# Side-chain changes in a minibinder against a GCN5-like N-acetyltransferase

The target is a bacterial GCN5-like N-acetyltransferase.

Target sequence: MKPEIVLRPASINDLEILRRWDELPHVIESDPNDDWEWEIELNRDPPWREQFMAEIDGKPFGFLQIIDPTAEESHYWGGVSANLRAIDIWIGEEKYLGQGLGTAMMRWALAHCFAVPAVEAVLIDPLERNVRARRFYERLGFVEVEKRRFGSDDCVVYRLERSLWVEVP

Starting binder: RRRNLSKARKILREEGLEALVAYLKENYDNPYLAEWIVRSAVAWYKREFGGIDEAEAVAYFRRVVG

Predicted starting complex, target first:
């Protein structure tokens, strides 16, 4: 049975919980060098970015960001082609790990991205050493396309083509 | 996606702009991302402590990394 989750826009009301999640060991381990600047960024709504809180039974448990990597203002992805989306995703509440919630979030995110007809593929770039995340993405059909160093982070770039996306009821 | 601002802020505060720019040159292949990091760290420093010129900092970055 698939868990029933809700994705809603993140807002400034999520500031305290997002700051708390940033300090949790399993979040830090996946993303040790990121600074989200939540107070500033939750008050912004740039057209190249969507940020969501994932909830189960009305309780926030995870975070999802979807961007247009060609329009993202820091140029993190460099010179990439059009018609892409890039995803950042994590579960904040440790008690929800290992319960299929990450799969539910990612399937929602992929359906959301591919609901835009122009979007041809989705990117994600876990740390190279994050074996658990890499296996998770590979099970969902993501394919390694390169290794990149993003600042001080050694990452693996994964890509999922629209043509390989299978929406599961 | 990721912005390594905490480390950049620490270097800027503790070691100064020249050290930050040297770190970015060594660790970032993408000069546009590195420039964005300089702008963000310097803006933060100005808000917290004052006394830094954002345009001059970016100009210095561009001369070194350029």
């Amino acid at each position: 049975m698939k868990p029933e989750i809700v994705l809603r826009p993140a807002s400034i009301n999520d500031l305290e919980i997002l700051r708390r999640w940033d300090e949790l060991p399993h979040v830090i381990e996946s993303d040790p060098n990121d600074d989200w600047e939540w107070e500033i960024e939750l008050n912004r709504d740039p057209p190249w970015r969507e940020q969501f809180m994932a909830e189960i039974d009305g309780k926030p448990f995870g975070f999802l960001q979807i961007i247009d990597p060609t329009a993202e203002e820091s140029h993190y992805w460099g010179g990439v082609s059009a018609n892409l989306r890039a995803i950042d995703i994590w579960i904040g509440e440790e008690k929800y790990l290992g319960q299929g919630l990450g799969t539910a979030m990612m399937r929602w995110a992929l359906a959301h991205c591919f609901a835009v007809p122009a979007v041809e593929a989705v990117l994600i770039d876990p740390l190279e050493r994050n074996v658990r995340a890499r296996r998770f993405y590979e099970r969902l059909g993501f394919v390694e396309v390169e290794k990149r160093r993003f600042g001080s982070d050694d990452c693996v770039v994964y890509r999922l083509e629209r043509s390989l996306w299978v929406e599961v009821p | 996606r990721r912005r390594n601002l905490s480390k950049a802020r620490k270097i800027l505060r503790e070691e100064g702009l020249e050290a930050l720019v040297a770190y970015l040159k060594e660790n970032y292949d993408n000069p546009y991302l590195a420039e964005w990091i300089v702008r963000s760290a310097v803006a933060w420093y100005k808000r917290e402590f004052g006394g830094i010129d954002e345009a001059e900092a970016v100009a210095y970055f561009r001369r070194v990394v350029g």

All structures and effects on binding described here are predicted by computation, and none has been measured.

## Helix 3 and the N-terminal residues

The first mutant changes S to R at position 40, in helix 3, where the serine has no steady contact with the target. It outperforms the starting design in silico by a wide margin. The arginine forms salt bridges with target E37, E41 and E73, which apparently outweigh the nearby positive charge of target R44. This mutant becomes the reference, the design that later changes are built on and compared with.

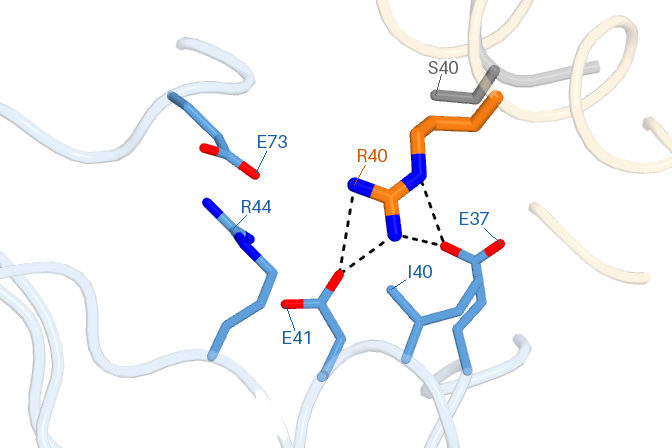
S to R at position 40, with the old side chain gray, the new one orange, and target E37, E41, R44 and E73 blue. Here and below, any dashes link polar atoms that lie close in one sampled model; the text follows the consensus of the predictions, so the two can differ.

Next comes R to N at position 3, in the N-terminal loop, where arginine uses only its backbone to hydrogen-bond with target D34. The mutant outperforms the reference in silico and replaces it. Asparagine keeps that bond, rests against D34 and adds a hydrogen bond to the backbone of target D35. A short amide seems well suited to reaching this loop's main chain.

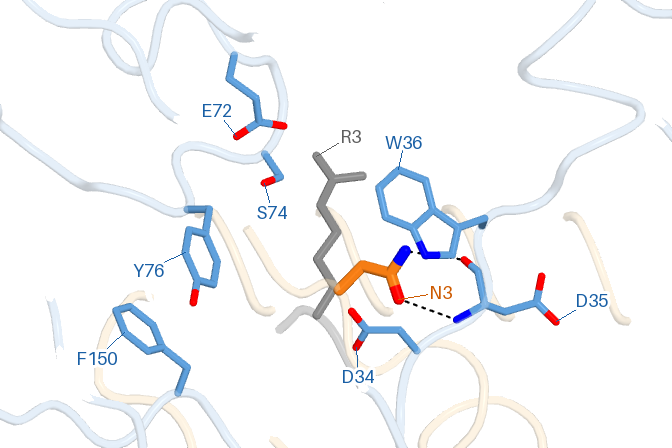
R to N at position 3, beside target D34, D35 and W36.

Binder R1 touches target I67, E72 and Y76, forms a salt bridge with E72, and hydrogen-bonds to S74 and, through its backbone, to D88 and D125. Changing R to V at position 1 roughly matches the reference in silico, so arginine stays. Valine retains contact with E72 and Y76 and the backbone bond to D88, suggesting that the salt bridge is dispensable.

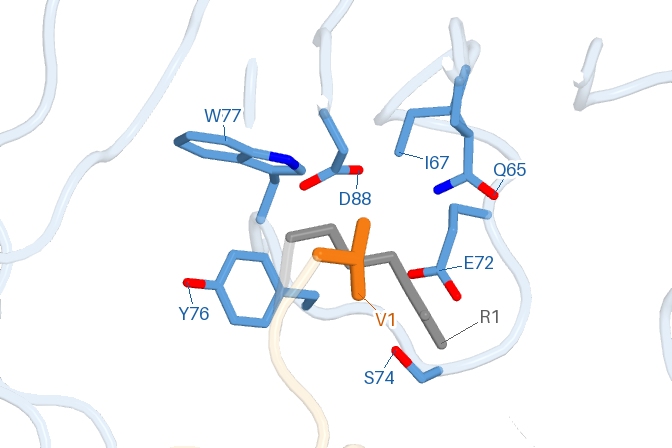
R to V at position 1, near target E72, Y76 and D88.

In helix 1, L to K at position 5 replaces a leucine lying against target D35 and E37, its backbone bonded to that of N33. This mutant severely underperforms in silico. Lysine gains a salt bridge with E37 and a bond to D35's backbone, but the N33 bond disappears and binder R1 loses target I67 and E72. The added charge may come at the cost of the N-terminus's fit.

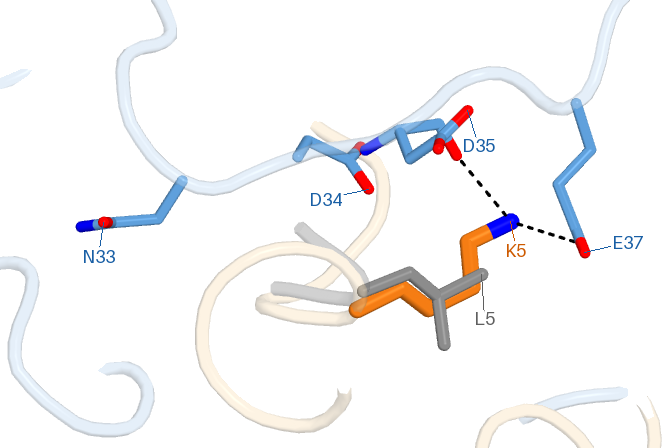
L to K at position 5, with target N33, D35 and E37.

Changing N to L at position 3 removes the amide that contacts target D34 and D35. In silico, the result underperforms the reference. Leucine keeps only the backbone bond to D34, as arginine does in the earlier design. It is close to asparagine in size, so the missing side-chain hydrogen bond is the likely cause.

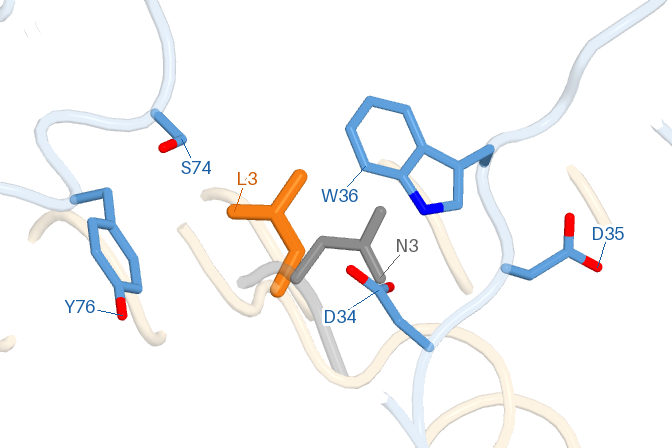
N to L at position 3, beside target D34 and D35.

Binder R2 forms a salt bridge with target D31, bonds to the backbone of D125, and touches Y76, L127, D153 and C155. With R to I at position 2, the design underperforms heavily in silico. Isoleucine touches target F150 and D153 and makes a backbone bond to Y76, while binder R1 also loses contacts. Arginine's reach and charged tip probably help anchor the whole loop.

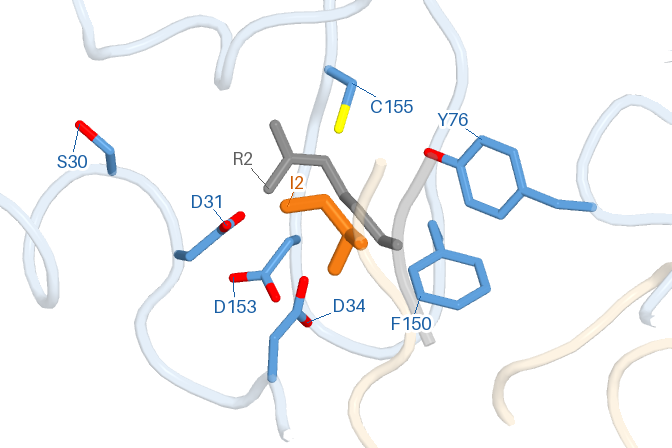
R to I at position 2, among target D31, Y76, F150 and D153.

R to M at position 1 again replaces the arginine that pairs with target E72 and bonds to S74. The mutant performs about level with the reference in silico and is not carried forward. Methionine preserves contact with target E72 and Y76 and the backbone bonds to D88 and D125. As with valine, backbone placement appears to matter more than charge.

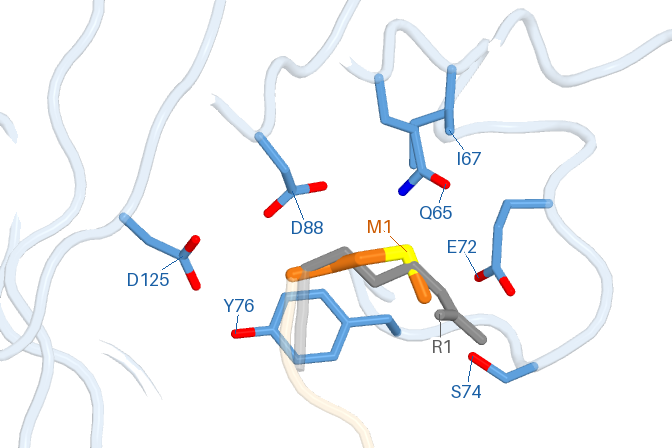
R to M at position 1, near target E72, Y76, D88 and D125.

Binder S6 sits against target N33 and D34, with a main-chain bond to N33. Changing S to V at position 6 makes little difference in silico, and serine stays. Valine keeps these contacts and also reaches target D35, so the hydroxyl seems unnecessary.

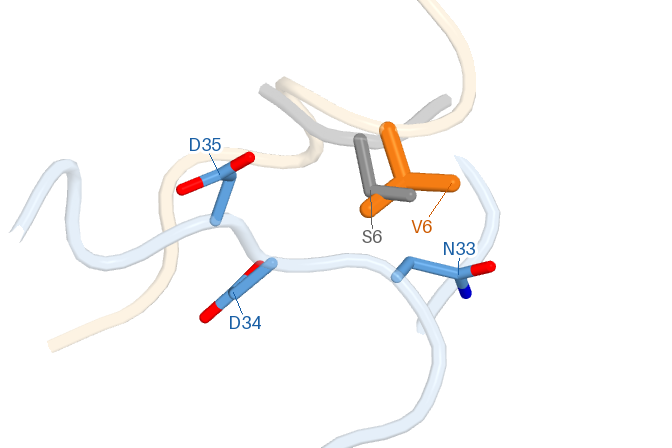
S to V at position 6, along target N33, D34 and D35.

## The contact faces of helices 3 and 1

R to Q at position 40 replaces the arginine bridging target E37, E41 and E73. The mutant greatly underperforms the reference in silico. Glutamine, like serine, finds no lasting contact. It is polar and fairly long, so this acidic cluster probably calls for positive charge, arginine's extra reach, or both.

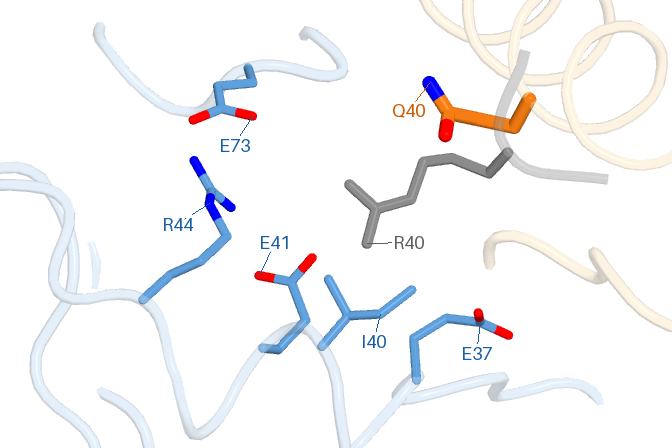
R to Q at position 40, with target E37, E41 and E73.

Farther along helix 3, binder R47 also forms a salt bridge with target E37. Changing R to F at position 47 gives a design that underperforms in silico. The ring has no stable partner on the target, and losing the charge pair is the simplest explanation.

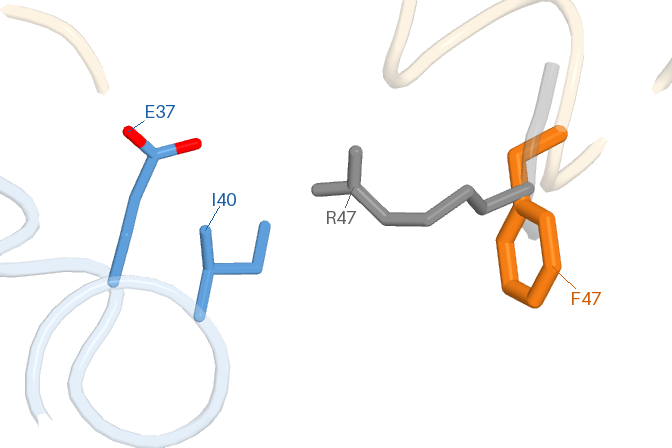
R to F at position 47, near target E37 and I40.

Y to F at position 32 removes the hydroxyl from a helix 3 ring that leans on target H75. In silico the two designs are comparable, and the reference stands. Phenylalanine makes the same contact, which suggests that the ring does the work.

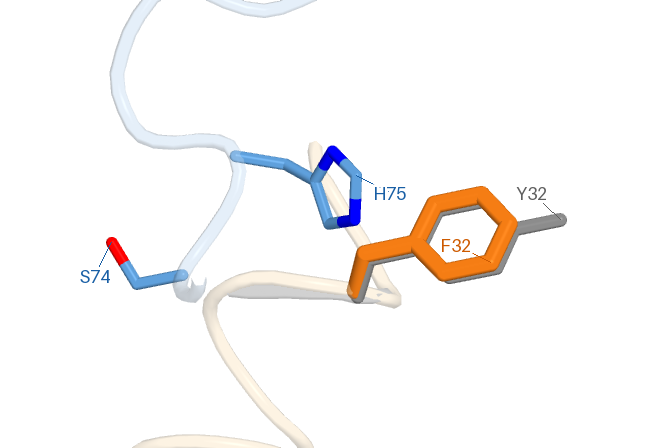
Y to F at position 32, beside target S74 and H75.

In helix 1, K to L at position 7 replaces a lysine that touches target N33 and shares a backbone bond with it. This mutant is on par with the reference in silico and is not kept. Leucine preserves both interactions, neither of which appears to need a charge.

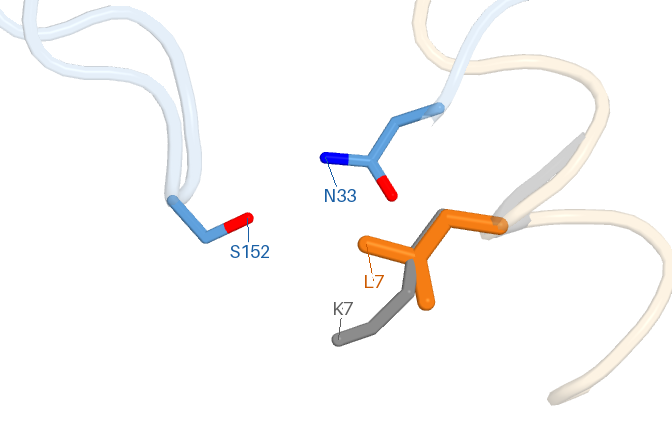
K to L at position 7, with target N33 and S152.

Binder R9, also in helix 1, lies against target D35 and forms salt bridges with D35 and E37. The mutant with R to K at position 9 outperforms the reference in silico and takes its place. Lysine keeps both bridges, while binder R2 shifts, gaining a salt bridge with target D153 and losing contact with Y76. The smaller charged group may fit better, though the contacts do not settle why.

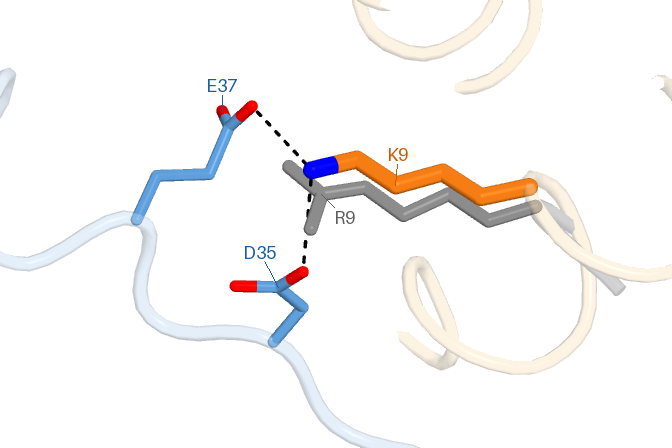
R to K at position 9, beside target D35 and E37.

## Around target residues 34–37 and 72–76

N to R at position 3 restores the starting residue, now alongside binder K9, in place of the asparagine contacting target D34 and D35. It underperforms the reference in silico. This time arginine forms salt bridges with target D34 and E72 and touches Y76, but the hydrogen bonds to D34 and D35 are gone, and binder R1 loses E72. Asparagine's bonds seem more valuable than these charge pairs.

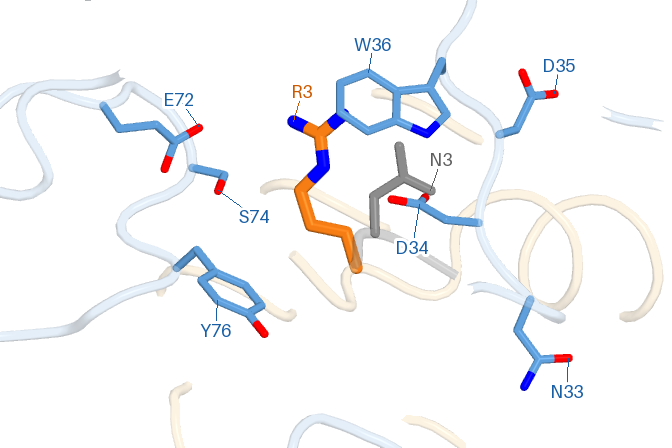
N to R at position 3, among target D34, D35, E72 and Y76.

Binder L33, in helix 3, contacts target Y76 and shares a backbone bond with S74. Changing L to P at position 33 leaves performance in silico about the same, so leucine stays. Proline, which has no backbone NH, loses both interactions and touches target F150 instead. Its place near the start of the helix may explain why it is tolerated.

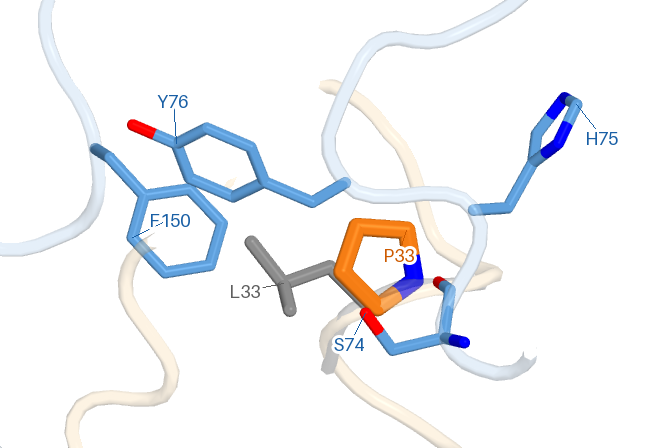
L to P at position 33, near target S74, Y76 and F150.

L to I at position 33 puts an isomer in place of that same leucine beside target S74 and Y76. The mutant roughly ties the reference in silico and is set aside. Isoleucine touches target S74, Y76 and F150 without the backbone bond, another sign that this site accepts different nonpolar shapes.

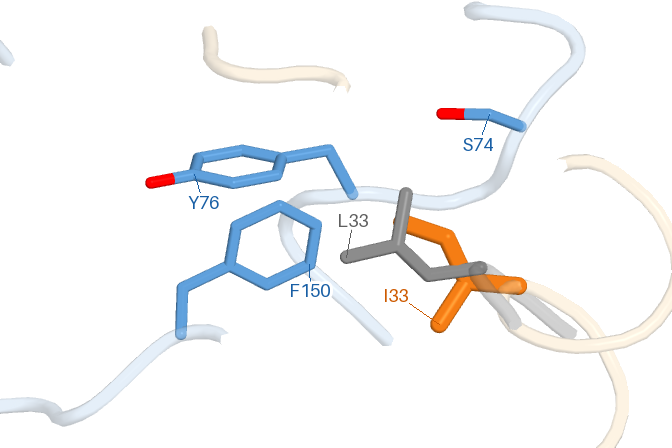
L to I at position 33, with target S74, Y76 and F150.

One helical turn along, W to N at position 36 replaces a tryptophan resting on target E73 and S74. The design underperforms in silico. Asparagine reaches only S74, so the broad indole probably supplies surface contact that a small amide cannot.

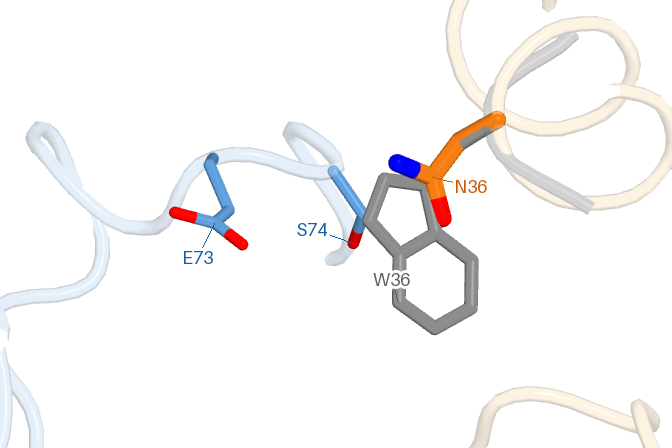
W to N at position 36, beside target E73 and S74.

K to T at position 9 replaces the lysine paired with target D35 and E37. In silico, this mutant underperforms by a large margin. Threonine makes no consistent target contact. Both lysine and arginine bridge these acids, so the loss of a long, positive side chain is the likely reason.

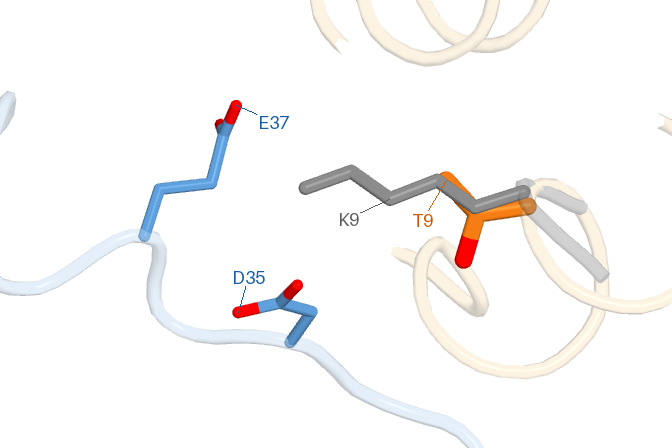
K to T at position 9, near target D35 and E37.

## The interface as a whole

The best design combines S to R at position 40, R to N at position 3 and R to K at position 9. It far outperforms the starting design in silico, and its interface is predicted with confidence.

Final binder: RRNNLSKAKKILREEGLEALVAYLKENYDNPYLAEWIVRRAVAWYKREFGGIDEAEAVAYFRRVVG

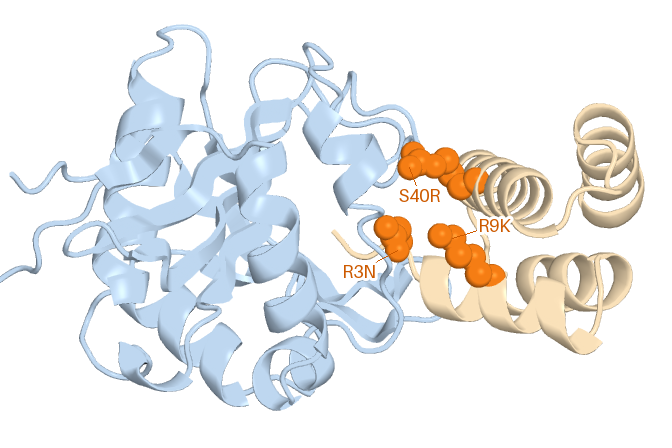
The final complex, with the target pale blue, the binder pale orange and the side chains that differ from the start as orange spheres.

The predictions favor long, positive side chains at particular binder positions: arginine at 2 for target D31, D125 and D153, lysine at 9 for D35 and E37, arginine at 40 for E37, E41 and E73, and arginine at 47 for E37. Each neutral replacement tried at these positions worsens predicted binding, most sharply at 2, 9 and 40.

They also favor a close fit to the target's loops, with asparagine at binder position 3 for hydrogen bonding, leucine at 5 for packing and tryptophan at 36 for broad contact. Binder positions 1, 6, 7, 32 and 33 tolerate the nonpolar alternatives tried, without clear gain.

Acidic as this surface is, the predictions argue against adding positive charge everywhere. Lysine at binder position 5 and arginine at 3 can both form salt bridges, yet both underperform in silico, probably because they disturb the hydrogen bonds and packing that hold the N-terminal segment in place.